# Tuning a nanobody against quinol monooxygenase YgiN

Our target was quinol monooxygenase YgiN from Roseateles.

Here is its sequence: MSEPAEVELYVYYKLAGAQRQAALAAFAAACQGLSEPRPRLLLRQDEDPATALETWMEIHTGPRAEQTEAALATALAPFVQGGQRHIERFVPLSPLTSA

And here is the starting nanobody, numbered sequentially rather than by an antibody scheme: QVQLQESGGGLVQAGGSLRLSCTTSGFTSDSYIMSWFRQAPGEEREFVGAIDGRDGKTDYADSVKGRFTISRDNAKNTFYLQMNSLKTEDTAVYYCARVDFYENGDWELVWGQGTQVTVSS

Computed backbone of the complex, before any changes:
């Protein structure tokens, strides 16, 4: 059996801290009923608090990562500053093997 | 076992008030958001408001701002939704929901069963 590709999506954007509670609720509700694995959600810690902005990172894995990301893009659109979601794709860095 | 149970729904005339309760049990995280959502027949579930479990900051949907208030009683593990100046369009099943956040970036969402609110003209 071949294994599926292990592409991970790292998605980040800014939002107003005043809307954090509504945005978290929307994020979690949009993930209801989606297949595992569910995306991880992280907060950037070195943000300048004077901006009143937060930067969130979503980490999507598994074969349905793109579908889950699309659902969250829709659900979080009212909160994302400038409508800008930045998406970067990574794969695990595999060690070289000798033949 | 974690659980959420809503109560306090019922029939109320437009302009009236109603308070919903959401009793929680089995939760161990201090990093969480408690939320209220509502769903009218034939509609999608709509965000109503939320409260941060750490600092108590709240946020509300525009359609309920100034009319609805979320509060908590930590001794009773209970969250409240105070609904004032009710309108017929507030008729819906109201759900409480809790999302817990963990250090590794994981999170878990739990929903209550819902309580019906009917606002008559």
């Amino acid at each position: 059996m071949s294994e599926p590709a292990e592409v991970e999506l790292y998605v980040y954007y800014k939002l107003a801290g005043a809307q954090r509670q509504a945005a978290l609720a929307a994020f979690a509700a949009a993930c209801q009923g989606l297949s595992e694995p569910r995306p991880r959600l992280l907060l950037r810690q070195d943000e300048d608090p004077a901006t009143a902005l937060e930067t969130w990172m979503e980490i999507h894995t598994g074969p349905r990562a793109e579908q889950t990301e699309a659902a969250l893009a829709t659900a979080l659109a009212p909160f994302v500053q400038g409508g800008q979601r930045h998406i970067e794709r990574f794969v695990p860095l595999s060690p070289l093997t000798s033949a | 076992q974690v659980q959420l149970q809503e109560s306090g729904g019922g029939l109320v005339q437009a302009g009236g008030s109603l308070r919903l309760s959401c009793t929680t049990s089995g939760f161990t995280s201090d990093s969480y958001i408690m939320s209220w959502f509502r769903q009218a027949p034939g509609e999608e579930r709509e965000f109503v408001g939320a409260i941060d479990g750490r600092d108590g900051k709240t946020d509300y949907a525009d359609s309920v701002k100034g009319r609805f208030t979320i509060s908590r009683d930590n001794a009773k593990n209970t969250f409240y939704l105070q609904m004032n100046s009710l309108k017929t369009e507030d008729t819906a099943v109201y759900y409480c929901a809790r999302v817990d956040f963990y250090e590794n970036g994981d999170w878990e969402l739990v929903w209550g069963q819902g309580t019906q609110v009917t606002v008559s003209s």

Every structure and every effect on binding was computed, and none was measured.

## 1. G105->Y

What G105->Y did, basically, was reduce predicted binding. In the binder's CDR3, G105 had formed a backbone-to-backbone hydrogen bond with target L41. With tyrosine there, the binder could not be placed reliably. Backbones that close may leave little room for a side chain. The starting design stayed.

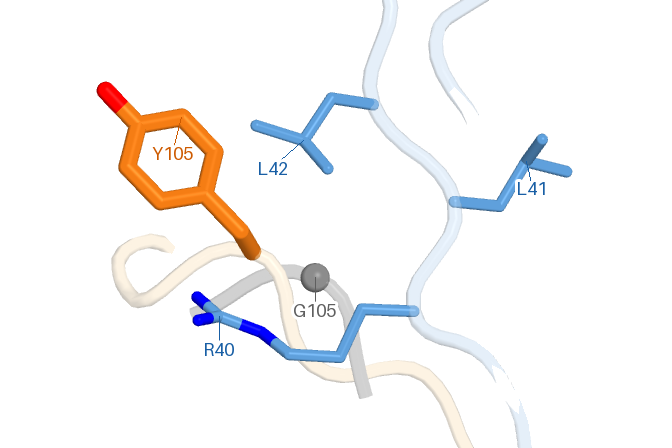
G105->Y beside target R40, L41 and L42, with the old residue gray, the new one orange and the target blue. Only one of the repeated predictions is pictured each time, with dashes for its possible hydrogen bonds; the description keeps to bonds found in a majority of the models.

## 2. V99->W + W107->R

As long as V99->W + W107->R was included, the binder was predicted to fall far short of the starting design. Both positions lie in CDR3. V99 had rested on target A28, while W107 had covered target F27, A28, C31 and R38 and hydrogen-bonded to the P39 backbone. No trustworthy arrangement emerged. Losing that broad ring, crowding position 99, or both could explain it, and the pair was dropped.

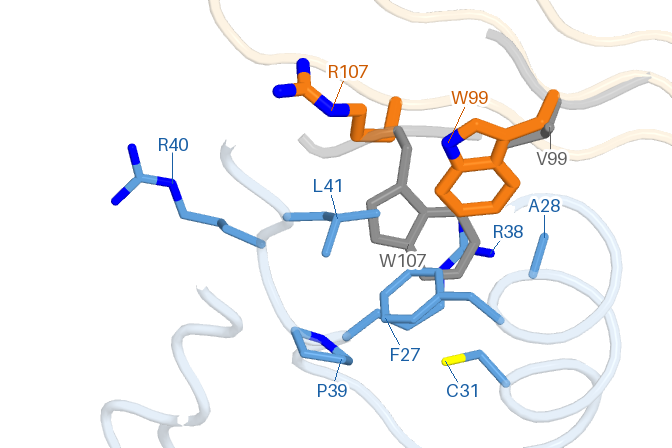
V99->W + W107->R, laid onto the earlier design's pose, near target F27, A28, C31, R38 and P39.

## 3. S29->I + I33->V

Relative to the starting design, S29->I + I33->V weakened the predicted association with the target. In CDR1, S29 had made no lasting contact, whereas I33 had leaned on target Q21 and L24. The candidate's position was uncertain. Perhaps the shorter valine filled that space less well, but we can't separate the mutations. Neither was kept.

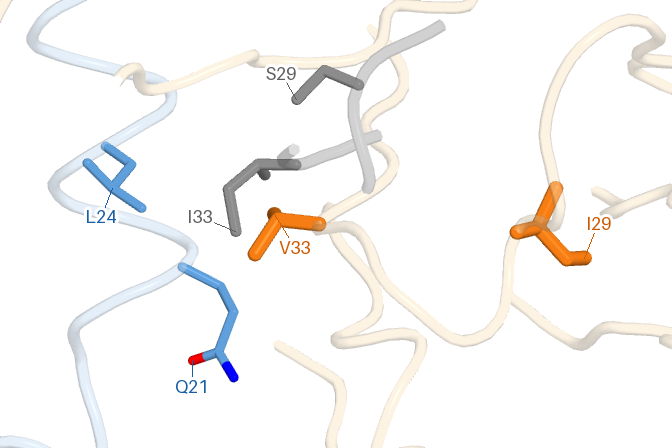
S29->I + I33->V with target Q21 and L24.

## 4. S31->Y

The binder with S31->Y was a stronger predicted hit than the starting design. This CDR1 serine had lacked a steady partner. Tyrosine reached the target, hydrogen-bonding to its R20 and lying against its L24. A ring tipped with a hydroxyl plausibly suited a spot where polar and greasy side chains sit together. This became the best design so far.

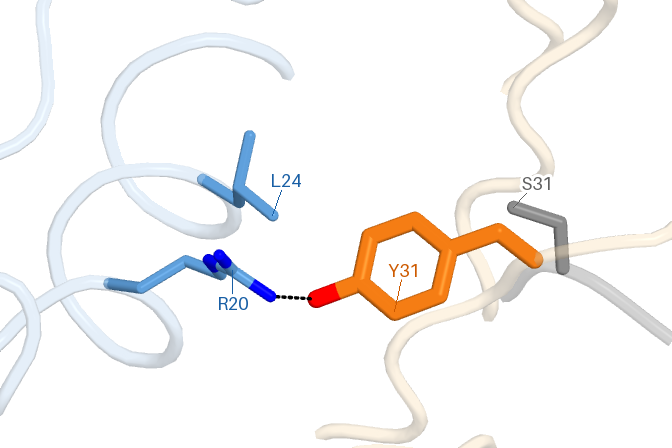
S31->Y with target R20 and L24.

## 5. W107->V

Put simply, W107->V made the modelled binder stick far less tightly than the best design so far. This time the CDR3 tryptophan changed alone, and that was enough to leave the binding mode unresolved. A small valine presumably couldn't span target F27, A28, C31 and R38, and its side chain had no hydrogen bond to offer the P39 backbone. Tryptophan stayed.

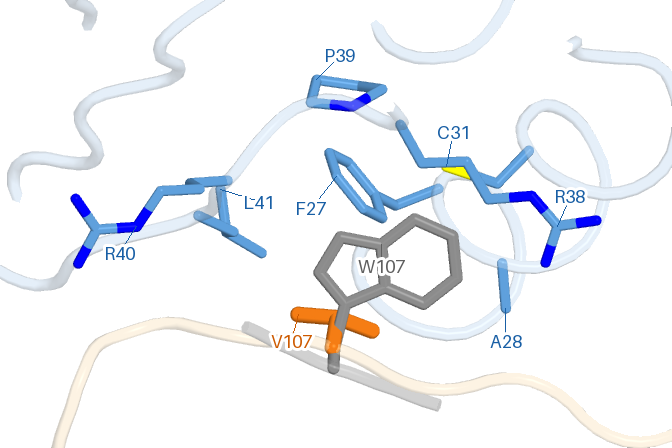
W107->V amid target F27, A28, C31, R38 and P39.

## 6. K57->Y

What K57->Y did was lower predicted binding compared with the best design so far. K57, in CDR2, had used its backbone to hydrogen-bond with target Q21, which the tyrosine only grazed. Now, why would a side chain affect a backbone bond? Possibly the ring nudged the loop out of position. Lysine was retained.

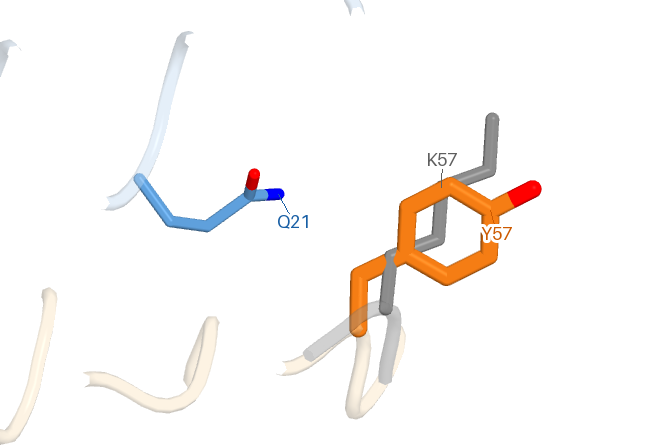
K57->Y beside target Q21.

## 7. I33->H + D106->E

With I33->H + D106->E included, the binder was predicted to track the best design so far closely. In CDR1, histidine kept the packing against target Q21 and L24 and added a hydrogen bond to Q21. In CDR3, residue 106 merely brushed target R40 either way.

Elsewhere, binder D59 settled against target Q21, but binder D52 lost its packing there, and binder Y31 let go of target R20 and L24. Gains and losses may have cancelled. The pair wasn't carried forward.

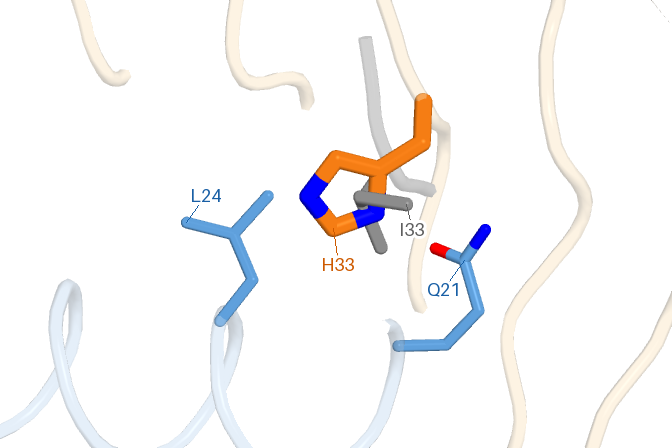
I33->H with target Q21 and L24.

## 8. Y31->D + L109->M

Relative to the best design so far, Y31->D + L109->M left the predicted association about the same. Aspartate in CDR1 gave up tyrosine's hold on target R20 and L24. Meanwhile, methionine in CDR3 kept leucine's contact with target A28 and extended to A29. That flexible chain might have offset the loss, though this pair alone can't tell us. Neither mutation was adopted.

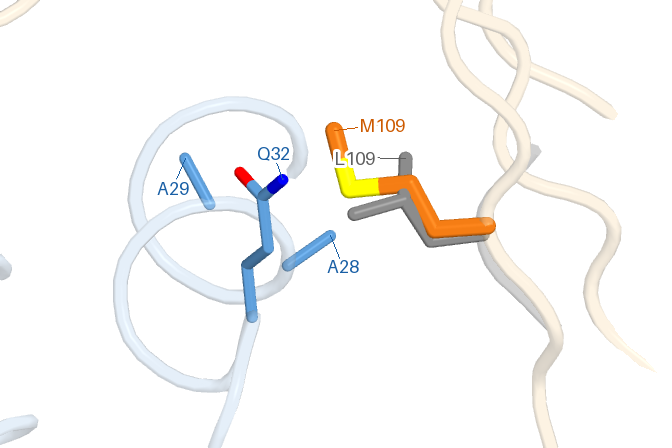
L109->M near target A28, A29 and Q32.

## 9. Y31->F

The binder with Y31->F was a weaker predicted hit than the best design so far. Here only a hydroxyl was removed from CDR1. The ring still lay on target L24, but the hydrogen bond to target R20 disappeared, and new packing between binder D59 and target A22 apparently didn't compensate. This suggested that the hydroxyl was part of tyrosine's value, and Y31 stayed.

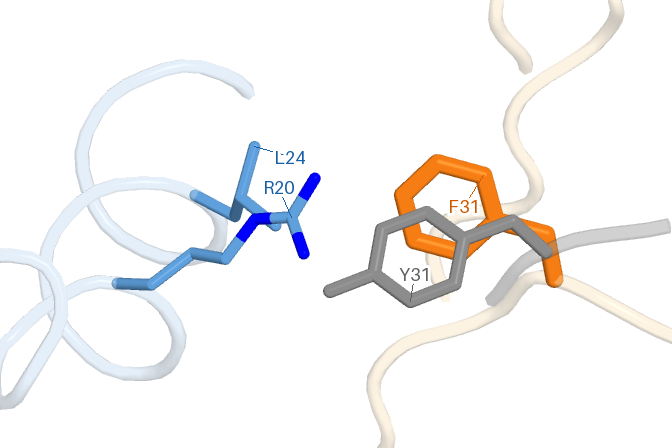
Y31->F with target R20 and L24.

## 10. Y31->W + G105->L

Put simply, Y31->W + G105->L made the binder stick much less tightly in the prediction than the best design so far. Binder Y31 had engaged target R20 and L24, and binder G105 had paired with the backbone of target L41. The new complex was too uncertain for us to read contacts. Crowding at 105 would fit candidate 1, but the tryptophan may also have contributed. Both were discarded.

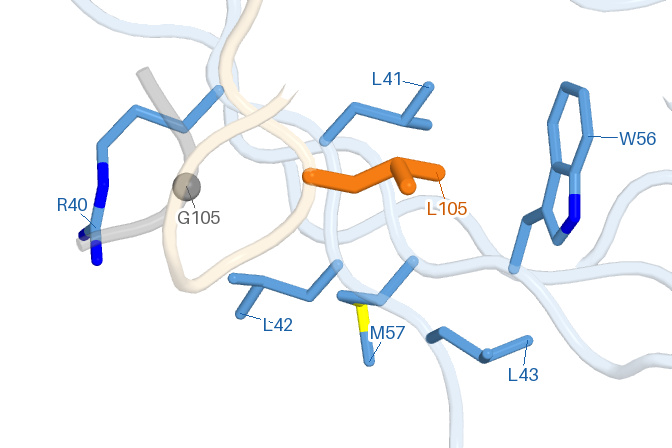
G105->L, laid onto the earlier design's pose, near target R40, L41, L42, L43, W56 and M57.

## 11. Y31->R + G105->Y

What Y31->R + G105->Y did, basically, was cut predicted binding sharply against the best design so far. The same CDR1 and CDR3 contacts were at stake, and again no dependable placement emerged. Tyrosine at 105 had already hurt alone, while arginine at 31 may have added repulsion near target R20. Neither went forward.

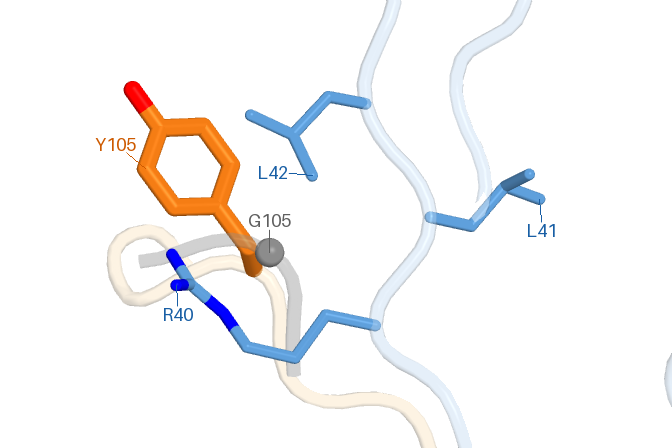
G105->Y beside target R40, L41 and L42.

## 12. D59->N

As long as D59->N was included, the binder was predicted to outbind the best design so far by a wide margin. This CDR2 aspartate had only skimmed target A18, Q19 and A22. Asparagine hydrogen-bonded to the backbone of target A18, Q21 and A22 and nestled against Q19, Q21 and A22. Binder D52 also gained a hydrogen bond to target Q21.

Notice how little the shape changed. An amide, though, is neutral and can donate hydrogen bonds as well as accept them, which probably suited this exposed backbone. N59 joined Y31 in the best design so far.

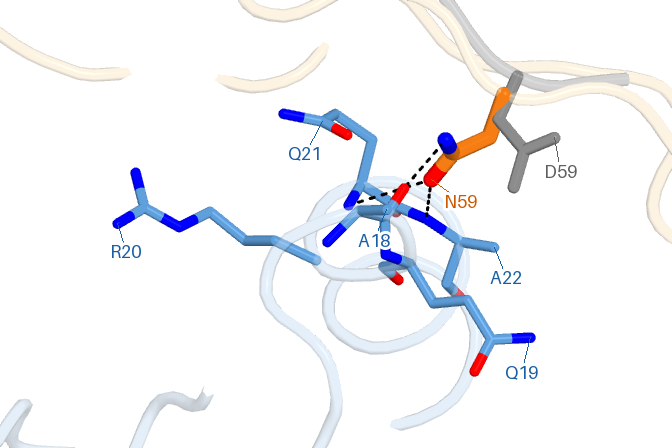
D59->N along target A18, Q19, R20, Q21 and A22.

## 13. S35->I + W107->F

Relative to the best design so far, S35->I + W107->F greatly weakened the predicted association. In CDR1, isoleucine turned a glancing contact with target A25 into packing. In CDR3, phenylalanine still met target F27, C31 and R38, but lost A28 and the hydrogen bonds to R38 and P39. Binder Y31 also came off target L24, and binder D52 off target Q21.

An aromatic ring alone may not have been enough at 107, although the isoleucine could share the blame. The pair was dropped.

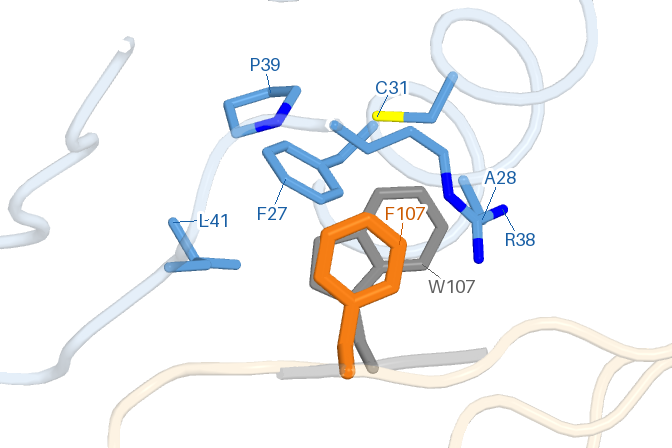
W107->F amid target F27, A28, C31, R38 and P39.

## 14. Y31->T + N59->Q

The binder with Y31->T + N59->Q was a far weaker predicted hit than the best design so far. Threonine in CDR1 no longer held target R20 or L24. Glutamine in CDR2 lost the bonds to the target backbone and only skirted A18 through A22. Binder D52 lost its hydrogen bond to target Q21, though binder W111 picked up target A29. Glutamine's extra carbon may have misplaced the amide, but both sites lost contacts. Y31 and N59 stayed.

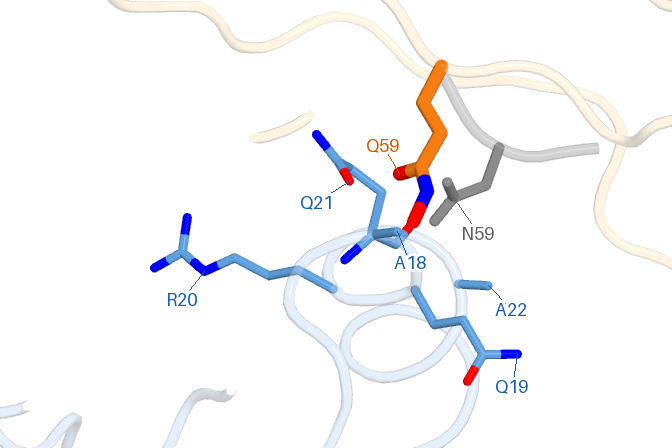
N59->Q along target A18, Q19, R20, Q21 and A22.

## 15. G105->R

Put simply, G105->R made the modelled binder hold on far less tightly than the best design so far. Glycine had tied CDR3 to the backbone of target L41, and with arginine the binder found no convincing position. Aromatic, aliphatic and charged replacements had now all appeared in poorer candidates, which pointed toward a need for glycine's small size or backbone freedom. Glycine remained.

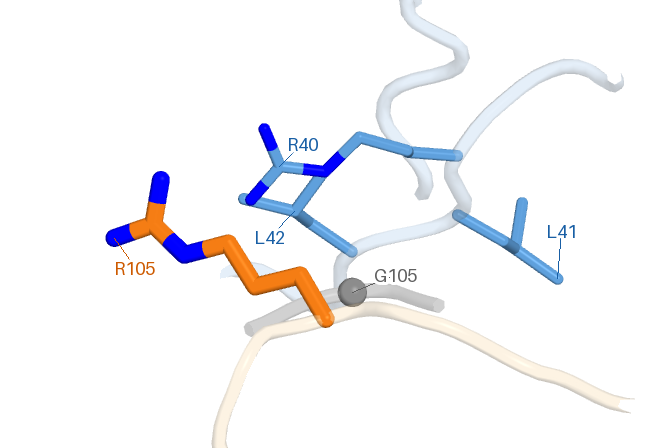
G105->R beside target R40, L41 and L42.

## 16. I33->V + L109->I

What I33->V + L109->I did was reduce predicted binding relative to the best design so far. Valine in CDR1 still met target Q21 and L24, and isoleucine in CDR3 still met target A28. Framework W111 even gained packing on target A29. So the contacts didn't explain this result, and neither mutation was kept.

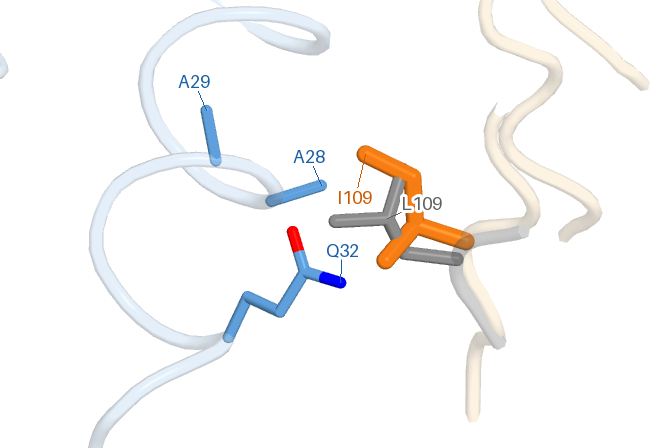
L109->I near target A28, A29 and Q32.

## 17. V99->I + E108->D

With V99->I + E108->D included, the binder was predicted to outbind the best design so far. Both changes were in CDR3. Residue 99 rested on target A28 before and after. At 108, glutamate had hardly met target R38, whereas aspartate formed a salt bridge with it. The shorter acid may have positioned its charge better, and isoleucine may have fitted more snugly, but neither was tested alone. Both were kept.

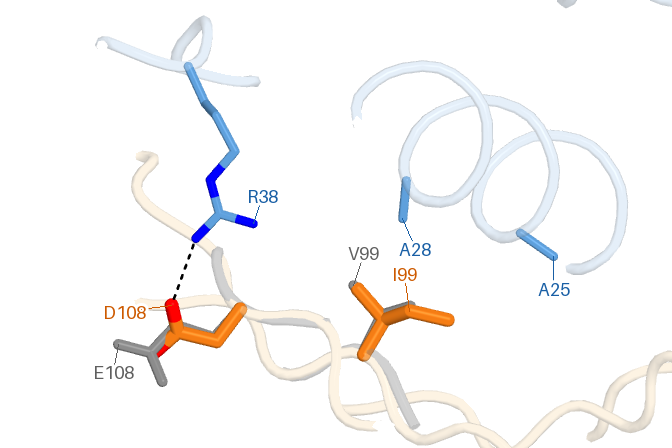
V99->I + E108->D with target A25, A28 and R38.

## What this target wanted from a binder

The best design overall carried S31->Y + D59->N + V99->I + E108->D, and it was predicted to bind far better than the start, with a confidently modelled interface.

Here is its sequence: QVQLQESGGGLVQAGGSLRLSCTTSGFTSDYYIMSWFRQAPGEEREFVGAIDGRDGKTNYADSVKGRFTISRDNAKNTFYLQMNSLKTEDTAVYYCARIDFYENGDWDLVWGQGTQVTVSS

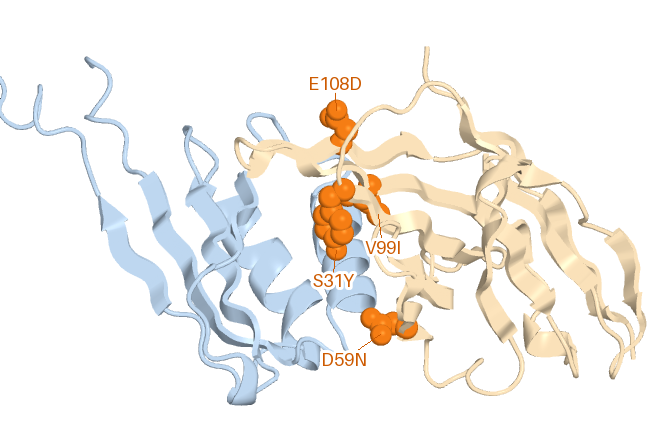
The final complex, with the target pale blue, the binder pale orange and the side chains that differ from the start as orange spheres.

So what did the predictions favor? First, they favored a hydrophobic cover for the target's alanine-rich helix. Binder I33 and F101 met target L24, framework F37 and F47 lay over target A25 and its neighbours, and binder I99 and L109 rested on target A28. Binder W107 bridged that helix and the target loop at R38 and P39, combining a large ring with hydrogen bonding.

Second, they favored closely fitted polar groups around that cover. That meant asparagine at binder 59 for the target backbone from A18 to A22, and tyrosine at binder 31 for target R20 and L24. Binder D52 and W111 hydrogen-bonded to target Q21 and Q32, respectively. Aspartate at binder 108 paired with target R38, though its benefit was seen only alongside I99.

Finally, they favored glycine at binder 105, backbone to backbone with target L41. The changes to avoid in the binder, by these predictions, were adding bulk at 105, replacing W107, swapping Y31 for phenylalanine and putting tyrosine at 57. Even conservative swaps called for care, since both candidates that shortened I33 to valine fared worse, although each carried a second mutation.